The target is a tegument protein.

Target sequence: MTEIEKLDAMLTELHVNHDLHRRFPEMDKDFSDKDWGWQVTVNDKNFGGNWDAICGYGSYGFKQGLLEVMGNIRDDNGVEGWLTAEQVVEIARKAGQQT

Starting antibody Fv, its heavy and light chains each numbered sequentially: VH: EVQLQQSGTVLARPGTSVKMSCKASGYTFTSFDMHWVKQRPGQGLEWIGSIIPSTGMTNYKQKFKGKAKLTAVTSASTAYMEVNSLTNEDSAVYYCTRTKFFWSLAYWGQGTLVTVSA VL: DIQMTQTTSSLSASLGDRVTIGCRASQDVDNLVNWYQQKPDGAVRLLIYYASKLHSGVPSRFSGSGSGTHFSLTISNLEQEDIGTYFCHQSIARRTTFGSGTKLEIK

Modelled complex:
Amino acid sequence: MTEIEKLDAMLTELHVNHDLHRRFPEMDKDFSDKDWGWQVTVNDKNFGGNWDAICGYGSYGFKQGLLEVMGNIRDDNGVEGWLTAEQVVEIARKAGQQT
Amino acid sequence: EVQLQQSGTVLARPGTSVKMSCKASGYTFTSFDMHWVKQRPGQGLEWIGSIIPSTGMTNYKQKFKGKAKLTAVTSASTAYMEVNSLTNEDSAVYYCTRTKFFWSLAYWGQGTLVTVSA
Amino acid sequence: DIQMTQTTSSLSASLGDRVTIGCRASQDVDNLVNWYQQKPDGAVRLLIYYASKLHSGVPSRFSGSGSGTHFSLTISNLEQEDIGTYFCHQSIARRTTFGSGTKLEIK
Repeated sequence: MTEIEKLDAMLTELHVNHDLHRRFPEMDKDFSDKDWGWQVTVNDKNFGGNWDAICGYGSYGFKQGLLEVMGNIRDDNGVEGWLTAEQVVEIARKAGQQT
Repeated sequence: EVQLQQSGTVLARPGTSVKMSCKASGYTFTSFDMHWVKQRPGQGLEWIGSIIPSTGMTNYKQKFKGKAKLTAVTSASTAYMEVNSLTNEDSAVYYCTRTKFFWSLAYWGQGTLVTVSA
Repeated sequence: DIQMTQTTSSLSASLGDRVTIGCRASQDVDNLVNWYQQKPDGAVRLLIYYASKLHSGVPSRFSGSGSGTHFSLTISNLEQEDIGTYFCHQSIARRTTFGSGTKLEIK
């Protein structure tokens, strides 16, 4: 399983409101020479609020199959990369506990 | 057709805040990200950040985090930027701009001039 | 953040000339480079997206090339209305960045 698929599975198990989809479907059709990859979007007040994780061409950690996150789970940076699915869930869980 | 109408010129004193607006028309406001760009006199374009109007999720250039605040009111199809703790370095034209394909910034507002002086 | 470098800050050319403006990315940005024109009155418009694709309504004398880290914008048959400042822009990273700009003057 890829890290983004692991994240999707972990969020499903935790009953977190989220969605997994292609990051850029239009690019997949017209510019298929790169893997533009997947996005998980999360909107769950009990699990870090409003944030996403991506893994595709140009994202931080893509070459290593690792995730980049953005949004309310990152107080001090807004964007962080090179994360495993477990690391992302732990960041989001800690953010939800601080509400 | 897509139009971005920005609020008018602001004359402000140091240490105060300014909130400027960008009213969108000609498209579904919640379907596209809105970006903000700063240009100081005689300088180049500098990306400030972006907002996803449907969720309120923001992304800032690091130097603007805590300095600029992006918001959106979807019922009014309007994006806002507030710049706080104004100094002379904040005197600039500020543009709102909307993406199209490949995150190209295809539609631009006319700019809002902010002048900060004592 | 990815830096976009335009080493030429200004250039002068004559009507009818072919001019080329360069741009270098600090890391591989594939073809996700865009070019913008800013007119002297401040109005900004998109010229080229995806390194080489012409935006709707832009004259065909504008063209873009390059991939990876080296990009160029070419204006053939220079016209008076082409006066302005030209910016490259990477859009592969979510913290998107502009080059410093190249001012074009007609002598």

Every structure and every change in binding described here is a computer prediction, and none has been measured.

After light D30V, L32Q and R94S, does the antibody bind the target more or less avidly?

Result: Far less avidly, the prediction says. In the starting design, light Arg94 forms salt bridges with target Asp52 and Glu68, light Asp30 pairs with target Lys34, and light Leu32 rests on target Trp36. The mutant cannot be placed reliably on the target, plausibly because neutral valine and serine give up those charge pairs. The starting design remains the incumbent, the best so far.

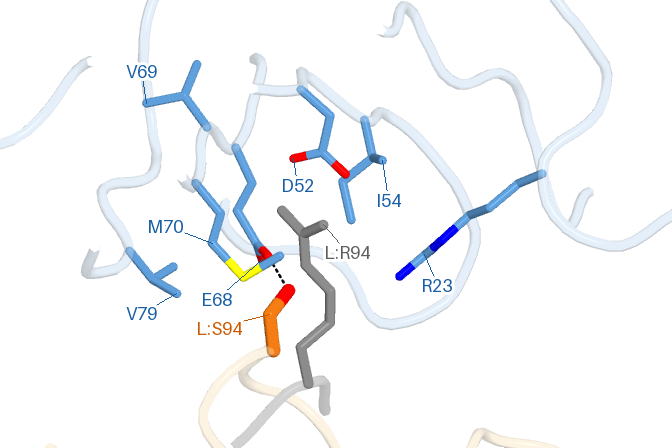
Light R94S beside target Asp52, Ile54 and Glu68, with the old side chain gray, the new one orange and target residues blue. Throughout, dashed lines are the polar contacts of just the one model drawn; the text counts only contacts that most of the models share.

Is binding lower or higher after heavy M57D and light R94F?

Result: Much lower, as modelled. Heavy Met57 lies against target Trp51, Asp52, Met70 and Gly71. An aspartate would bring negative charge near target Asp52 just as the balancing light Arg94 disappears. That repulsion is an inference, since no dependable complex emerges.

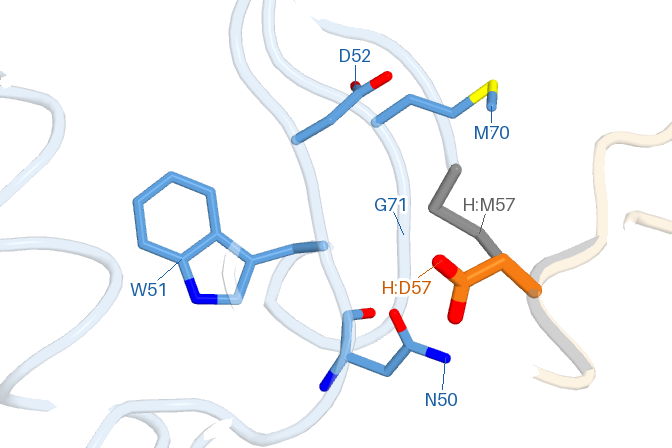
Heavy M57D, laid onto the incumbent's pose, near target Trp51, Asp52 and Met70.

True or false: the mutant with heavy F102L and light R94K and R95K binds less tightly than the incumbent.

Result: True, predicted binding is far weaker. In the incumbent, heavy Phe102 contacts target Met27 and Phe31, and light Arg95 hydrogen-bonds to the backbone of target Asn77. The mutant's placement is uncertain. Lysine keeps arginine's charge but lacks its flat, branched hydrogen-bonding tip, which may matter, as may the lost heavy-chain ring.

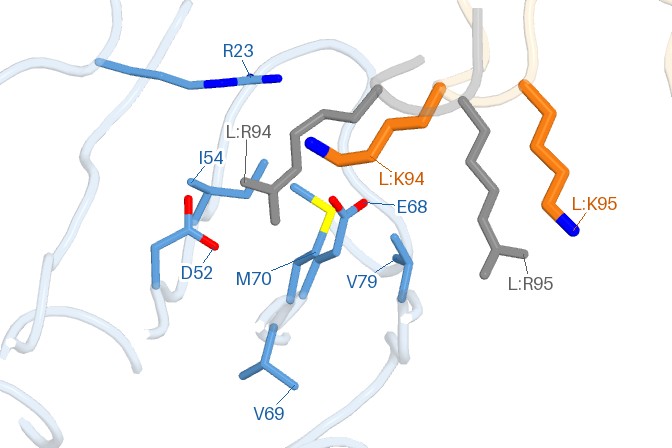
Light R94K and R95K near target Asp52, Glu68 and Val79.

With heavy M57D and F101H plus light R94H, does the antibody bind more or less avidly?

Result: Much less avidly, by prediction, and with no settled binding position. Histidine is mostly neutral, so it probably cannot replace the salt bridges of light Arg94. The swaps also alter heavy Phe101, which touches target Glu26, and put an acid at heavy 57, so the blame cannot be apportioned.

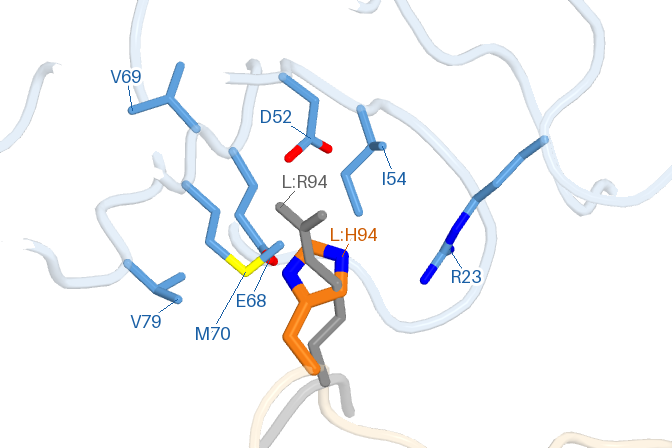
Light R94H near target Asp52, Glu68 and Met70.

Is binding lower or higher after heavy T55Y with light D30P and Y50R?

Result: Predicted to be lower. In the incumbent, heavy Thr55 makes a backbone hydrogen bond with target Asn50, and light Tyr50 leans on target Phe31. Losing light Asp30 while adding an arginine could be unfavorable near target Lys34, though the mutant's structure is too uncertain to tell.

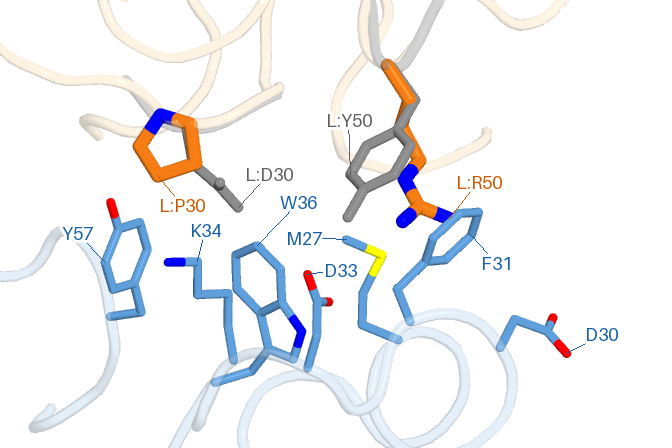
Light D30P and Y50R, overlaid on the incumbent's pose, near target Phe31, Lys34 and Tyr57.

True or false: heavy F101I with light L32M binds less tightly than the incumbent.

Result: False; computed binding is roughly equal. Heavy Ile101 loses the ring's contact with target Glu26, light Met32 meets target Tyr57 where leucine met Trp36, and heavy Lys65 gains contact with target Asp76. Both swapped positions seem to tolerate some hydrophobic variation, but the incumbent stays.

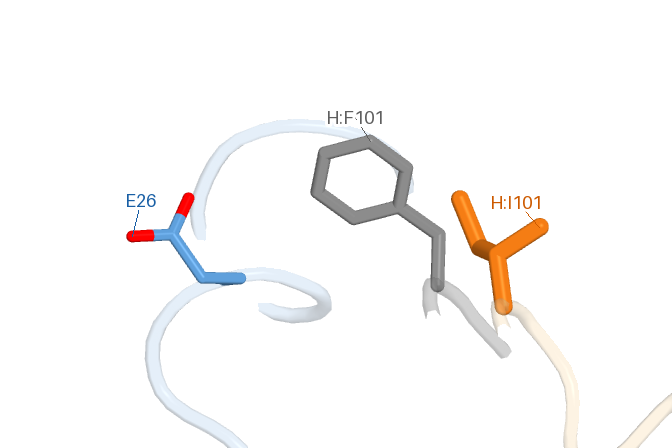
Heavy F101I beside target Glu26.

After heavy M57I and T58M, does the antibody bind more or less avidly?

Result: More avidly, it seems from the prediction. Heavy Ile57 keeps contact with target Trp51, Asp52 and Met70 and trades Gly71 for Asn50. Heavy 58 only grazes the target before and after, and light Asp30 loses its bridge to target Lys34. Branched isoleucine may fit this patch better, although neither swap is tested alone. Both enter the new incumbent.

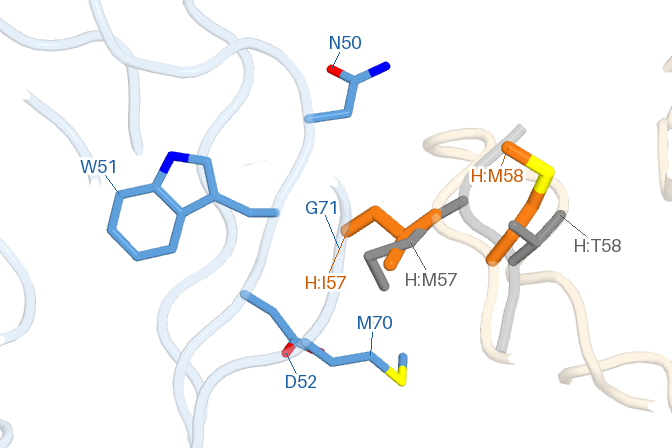
Heavy M57I and T58M near target Asn50, Trp51 and Met70.

Is binding lower or higher after heavy I57R and light A93T?

Result: Lower in the prediction, which offers no trustworthy arrangement. Arginine would put a long, charged side chain where heavy Ile57 meets target Trp51 and Met70. Threonine might also crowd the spot where light Ala93 touches target Tyr60.

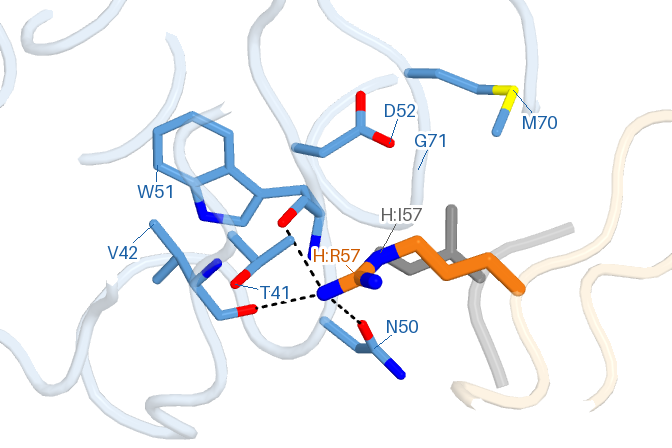
Heavy I57R near target Trp51, Asp52 and Met70.

True or false: heavy I57M with light N31G binds less tightly than the incumbent.

Result: True, it is expected to bind less tightly. Heavy Met57 again touches target Gly71 instead of Asn50. Light Gly31 loses asparagine's faint contact with target Tyr57, and light Leu32 also parts from that ring. This fits a preference for isoleucine at heavy 57, but the glycine could be responsible too.

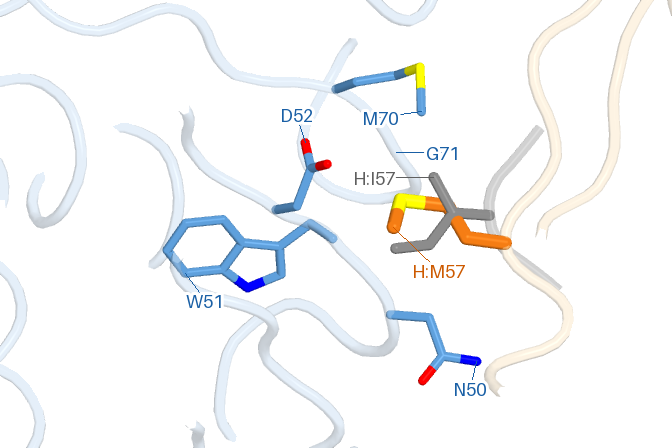
Heavy I57M near target Asn50, Met70 and Gly71.

After heavy F102Y with light I92V and R94Y, is binding more or less avid?

Result: Far less avid, as computed. Heavy Phe102 sits among target Met27, Phe31 and Trp36, where a hydroxyl may be unwelcome, and light Ile92 covers target Gly58. The mutant has no reliable placement, but tyrosine cannot supply the salt bridges of light Arg94.

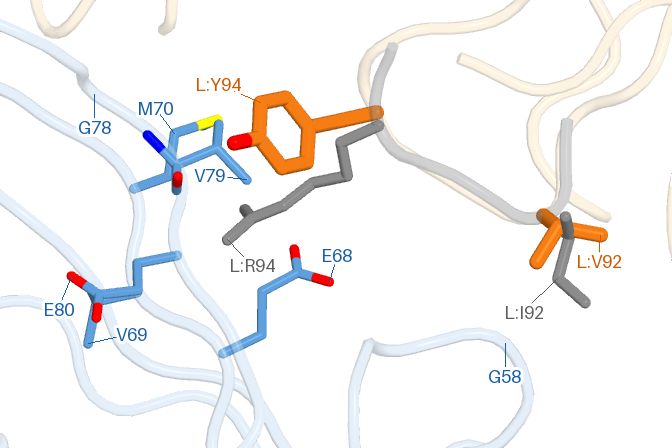
Light R94Y and I92V, laid onto the incumbent's pose, near target Gly58, Glu68 and Met70.

Is binding lower or higher after heavy F101L and F102R with light R94H?

Result: Predicted binding is much lower. Both heavy-chain rings touch target Met27 in the incumbent, while the mutant's contacts cannot be determined. A charge in that hydrophobic patch and the loss of light Arg94 are both likely costs.

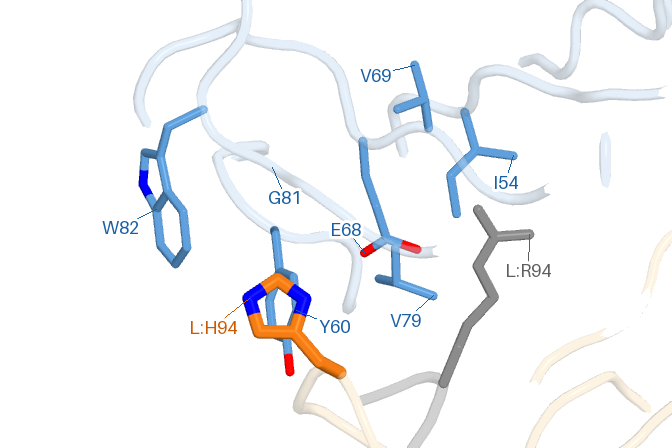
Light R94H, overlaid on the incumbent's pose, near target Ile54, Tyr60 and Glu68.

True or false: heavy F101L with light Y50R and R94P binds less tightly than the incumbent.

Result: True, by a wide predicted margin, and no convincing complex forms. The swaps remove heavy Phe101 from target Glu26 and Met27, and light Tyr50 from its current partner, target Tyr57. Proline at light 94 offers the target's acids no charge and may distort the loop.

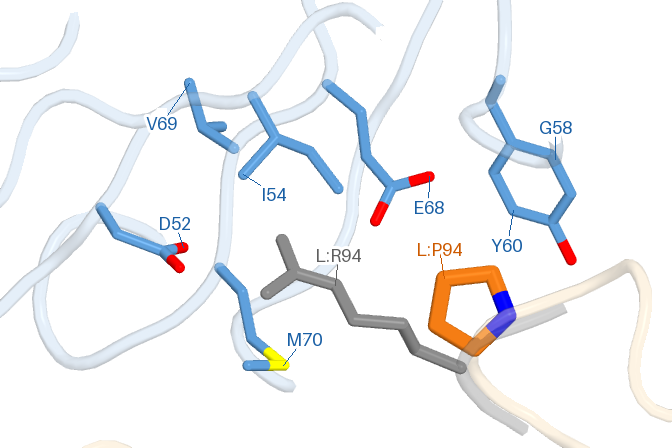
Light R94P near target Asp52, Ile54 and Glu68.

After heavy W103F and light L32V, does the antibody bind more or less avidly?

Result: More avidly, as modelled. Heavy Trp103 touches only target Phe24, whereas phenylalanine also reaches Met27 and Trp36, suggesting that the smaller ring settles further into the patch. Light 32 contacts target Tyr57 either way. The gain comes despite heavy Phe101 leaving target Met27 and light Arg94 nearing the like-charged target Arg23. Both swaps carry forward.

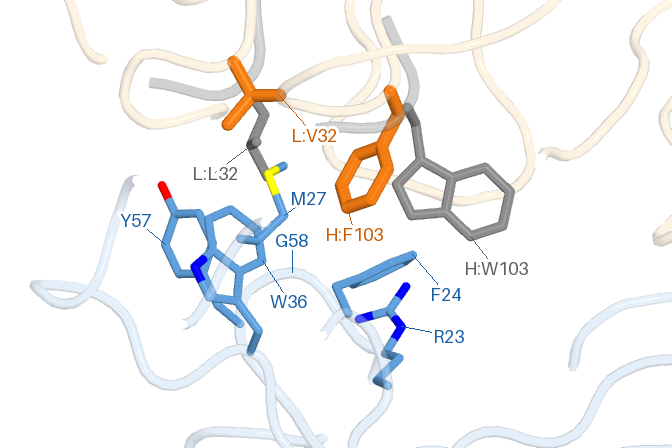
Heavy W103F and light L32V near target Phe24, Met27, Trp36 and Tyr57.

Is binding lower or higher after light V29T, V32L and A93G?

Result: Higher, by prediction. Light Gly93 exchanges alanine's contact with target Tyr60 for a hydrogen bond between its backbone and that of target Gly58, perhaps because losing the methyl lets the loop approach. Light 29 makes no lasting contact in either form, and the restored light Leu32 stays on target Tyr57. Nearby, light Asp28 gains a salt bridge with target Lys63. The swaps share the credit, and this mutant becomes the incumbent.

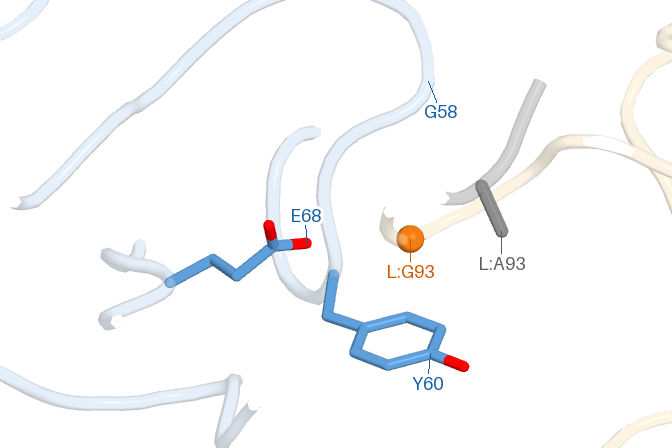
Light A93G near target Gly58, Tyr60 and Glu68.

True or false: the heavy F101L, F102N and F103K mutant binds less tightly than the incumbent.

Result: True, modelled binding falls sharply. The three rings cover target Phe24, Met27, Phe31 and Trp36. Their replacements still reach target Phe31 and Trp36 but leave Phe24 and Met27. Heavy Lys103 hydrogen-bonds to the backbone of target Gly58 and heavy Lys100 pairs with target Asp30, yet these polar gains apparently cannot make up for the aromatic packing.

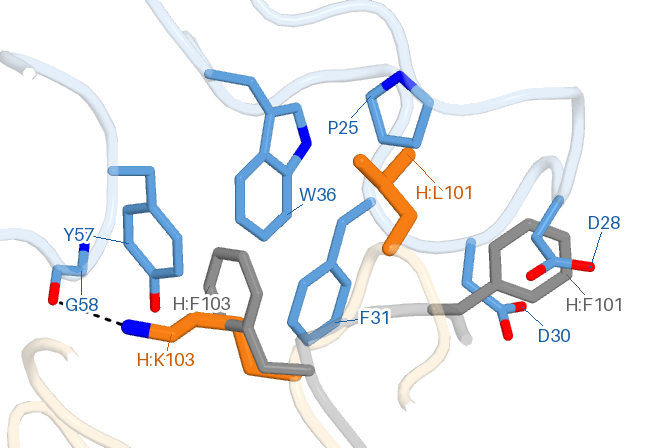
Heavy F103K and F101L near target Pro25, Trp36 and Gly58.

After heavy T99E and light I92F, does the antibody bind more or less avidly?

Result: Less avidly, the prediction suggests. Light Phe92 keeps target Gly58 and adds Tyr60, while heavy Glu99 brushes target Phe24, where threonine had no stable contact. However, light Asp28 loses its bridge to target Lys63. That loss, or an acid beside a hydrophobic patch, may outweigh the extra packing.

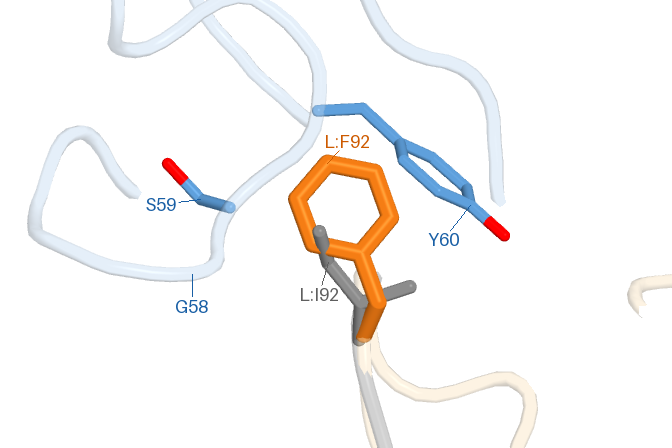
Light I92F near target Gly58, Ser59 and Tyr60.

The best design overall carries heavy M57I, T58M and W103F with light V29T and A93G. It is predicted to bind far better than the start, through a confidently modelled interface.

Final sequence: VH: EVQLQQSGTVLARPGTSVKMSCKASGYTFTSFDMHWVKQRPGQGLEWIGSIIPSTGIMNYKQKFKGKAKLTAVTSASTAYMEVNSLTNEDSAVYYCTRTKFFFSLAYWGQGTLVTVSA VL: DIQMTQTTSSLSASLGDRVTIGCRASQDTDNLVNWYQQKPDGAVRLLIYYASKLHSGVPSRFSGSGSGTHFSLTISNLEQEDIGTYFCHQSIGRRTTFGSGTKLEIK

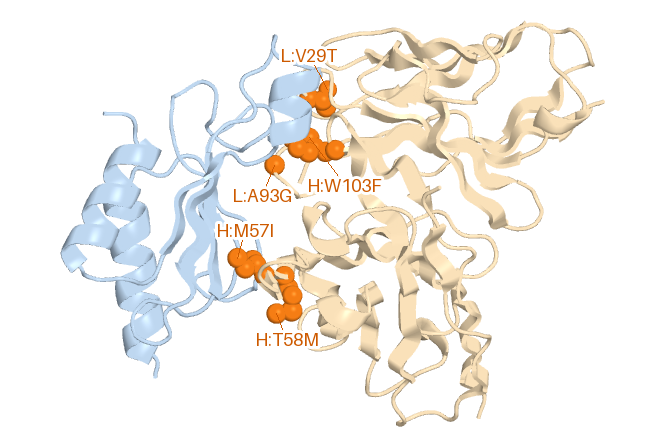
The whole final complex, with the target pale blue, the antibody pale orange and side chains that differ from the start as orange spheres.

The predictions favor arginine at light 94, bridging target Asp52 and Glu68. Every mutant replacing it fares far worse, even with lysine, although each carries other swaps too. They also favor phenylalanines at heavy 102 and 103 against target Phe24, Phe31 and Trp36, a hydrophobic residue at the more tolerant heavy 101, and isoleucine at heavy 57 against target Trp51 and Met70.

Around these, the favored light chain has glycine at 93 to meet the backbone of target Gly58, an aliphatic side chain at 32 and tyrosine at 50 against target Tyr57, and aspartates at 28 and 30 for target Lys63. The predictions argue against a charge of either sign at heavy 57, and against polar or charged replacements for the rings at heavy 102 and 103.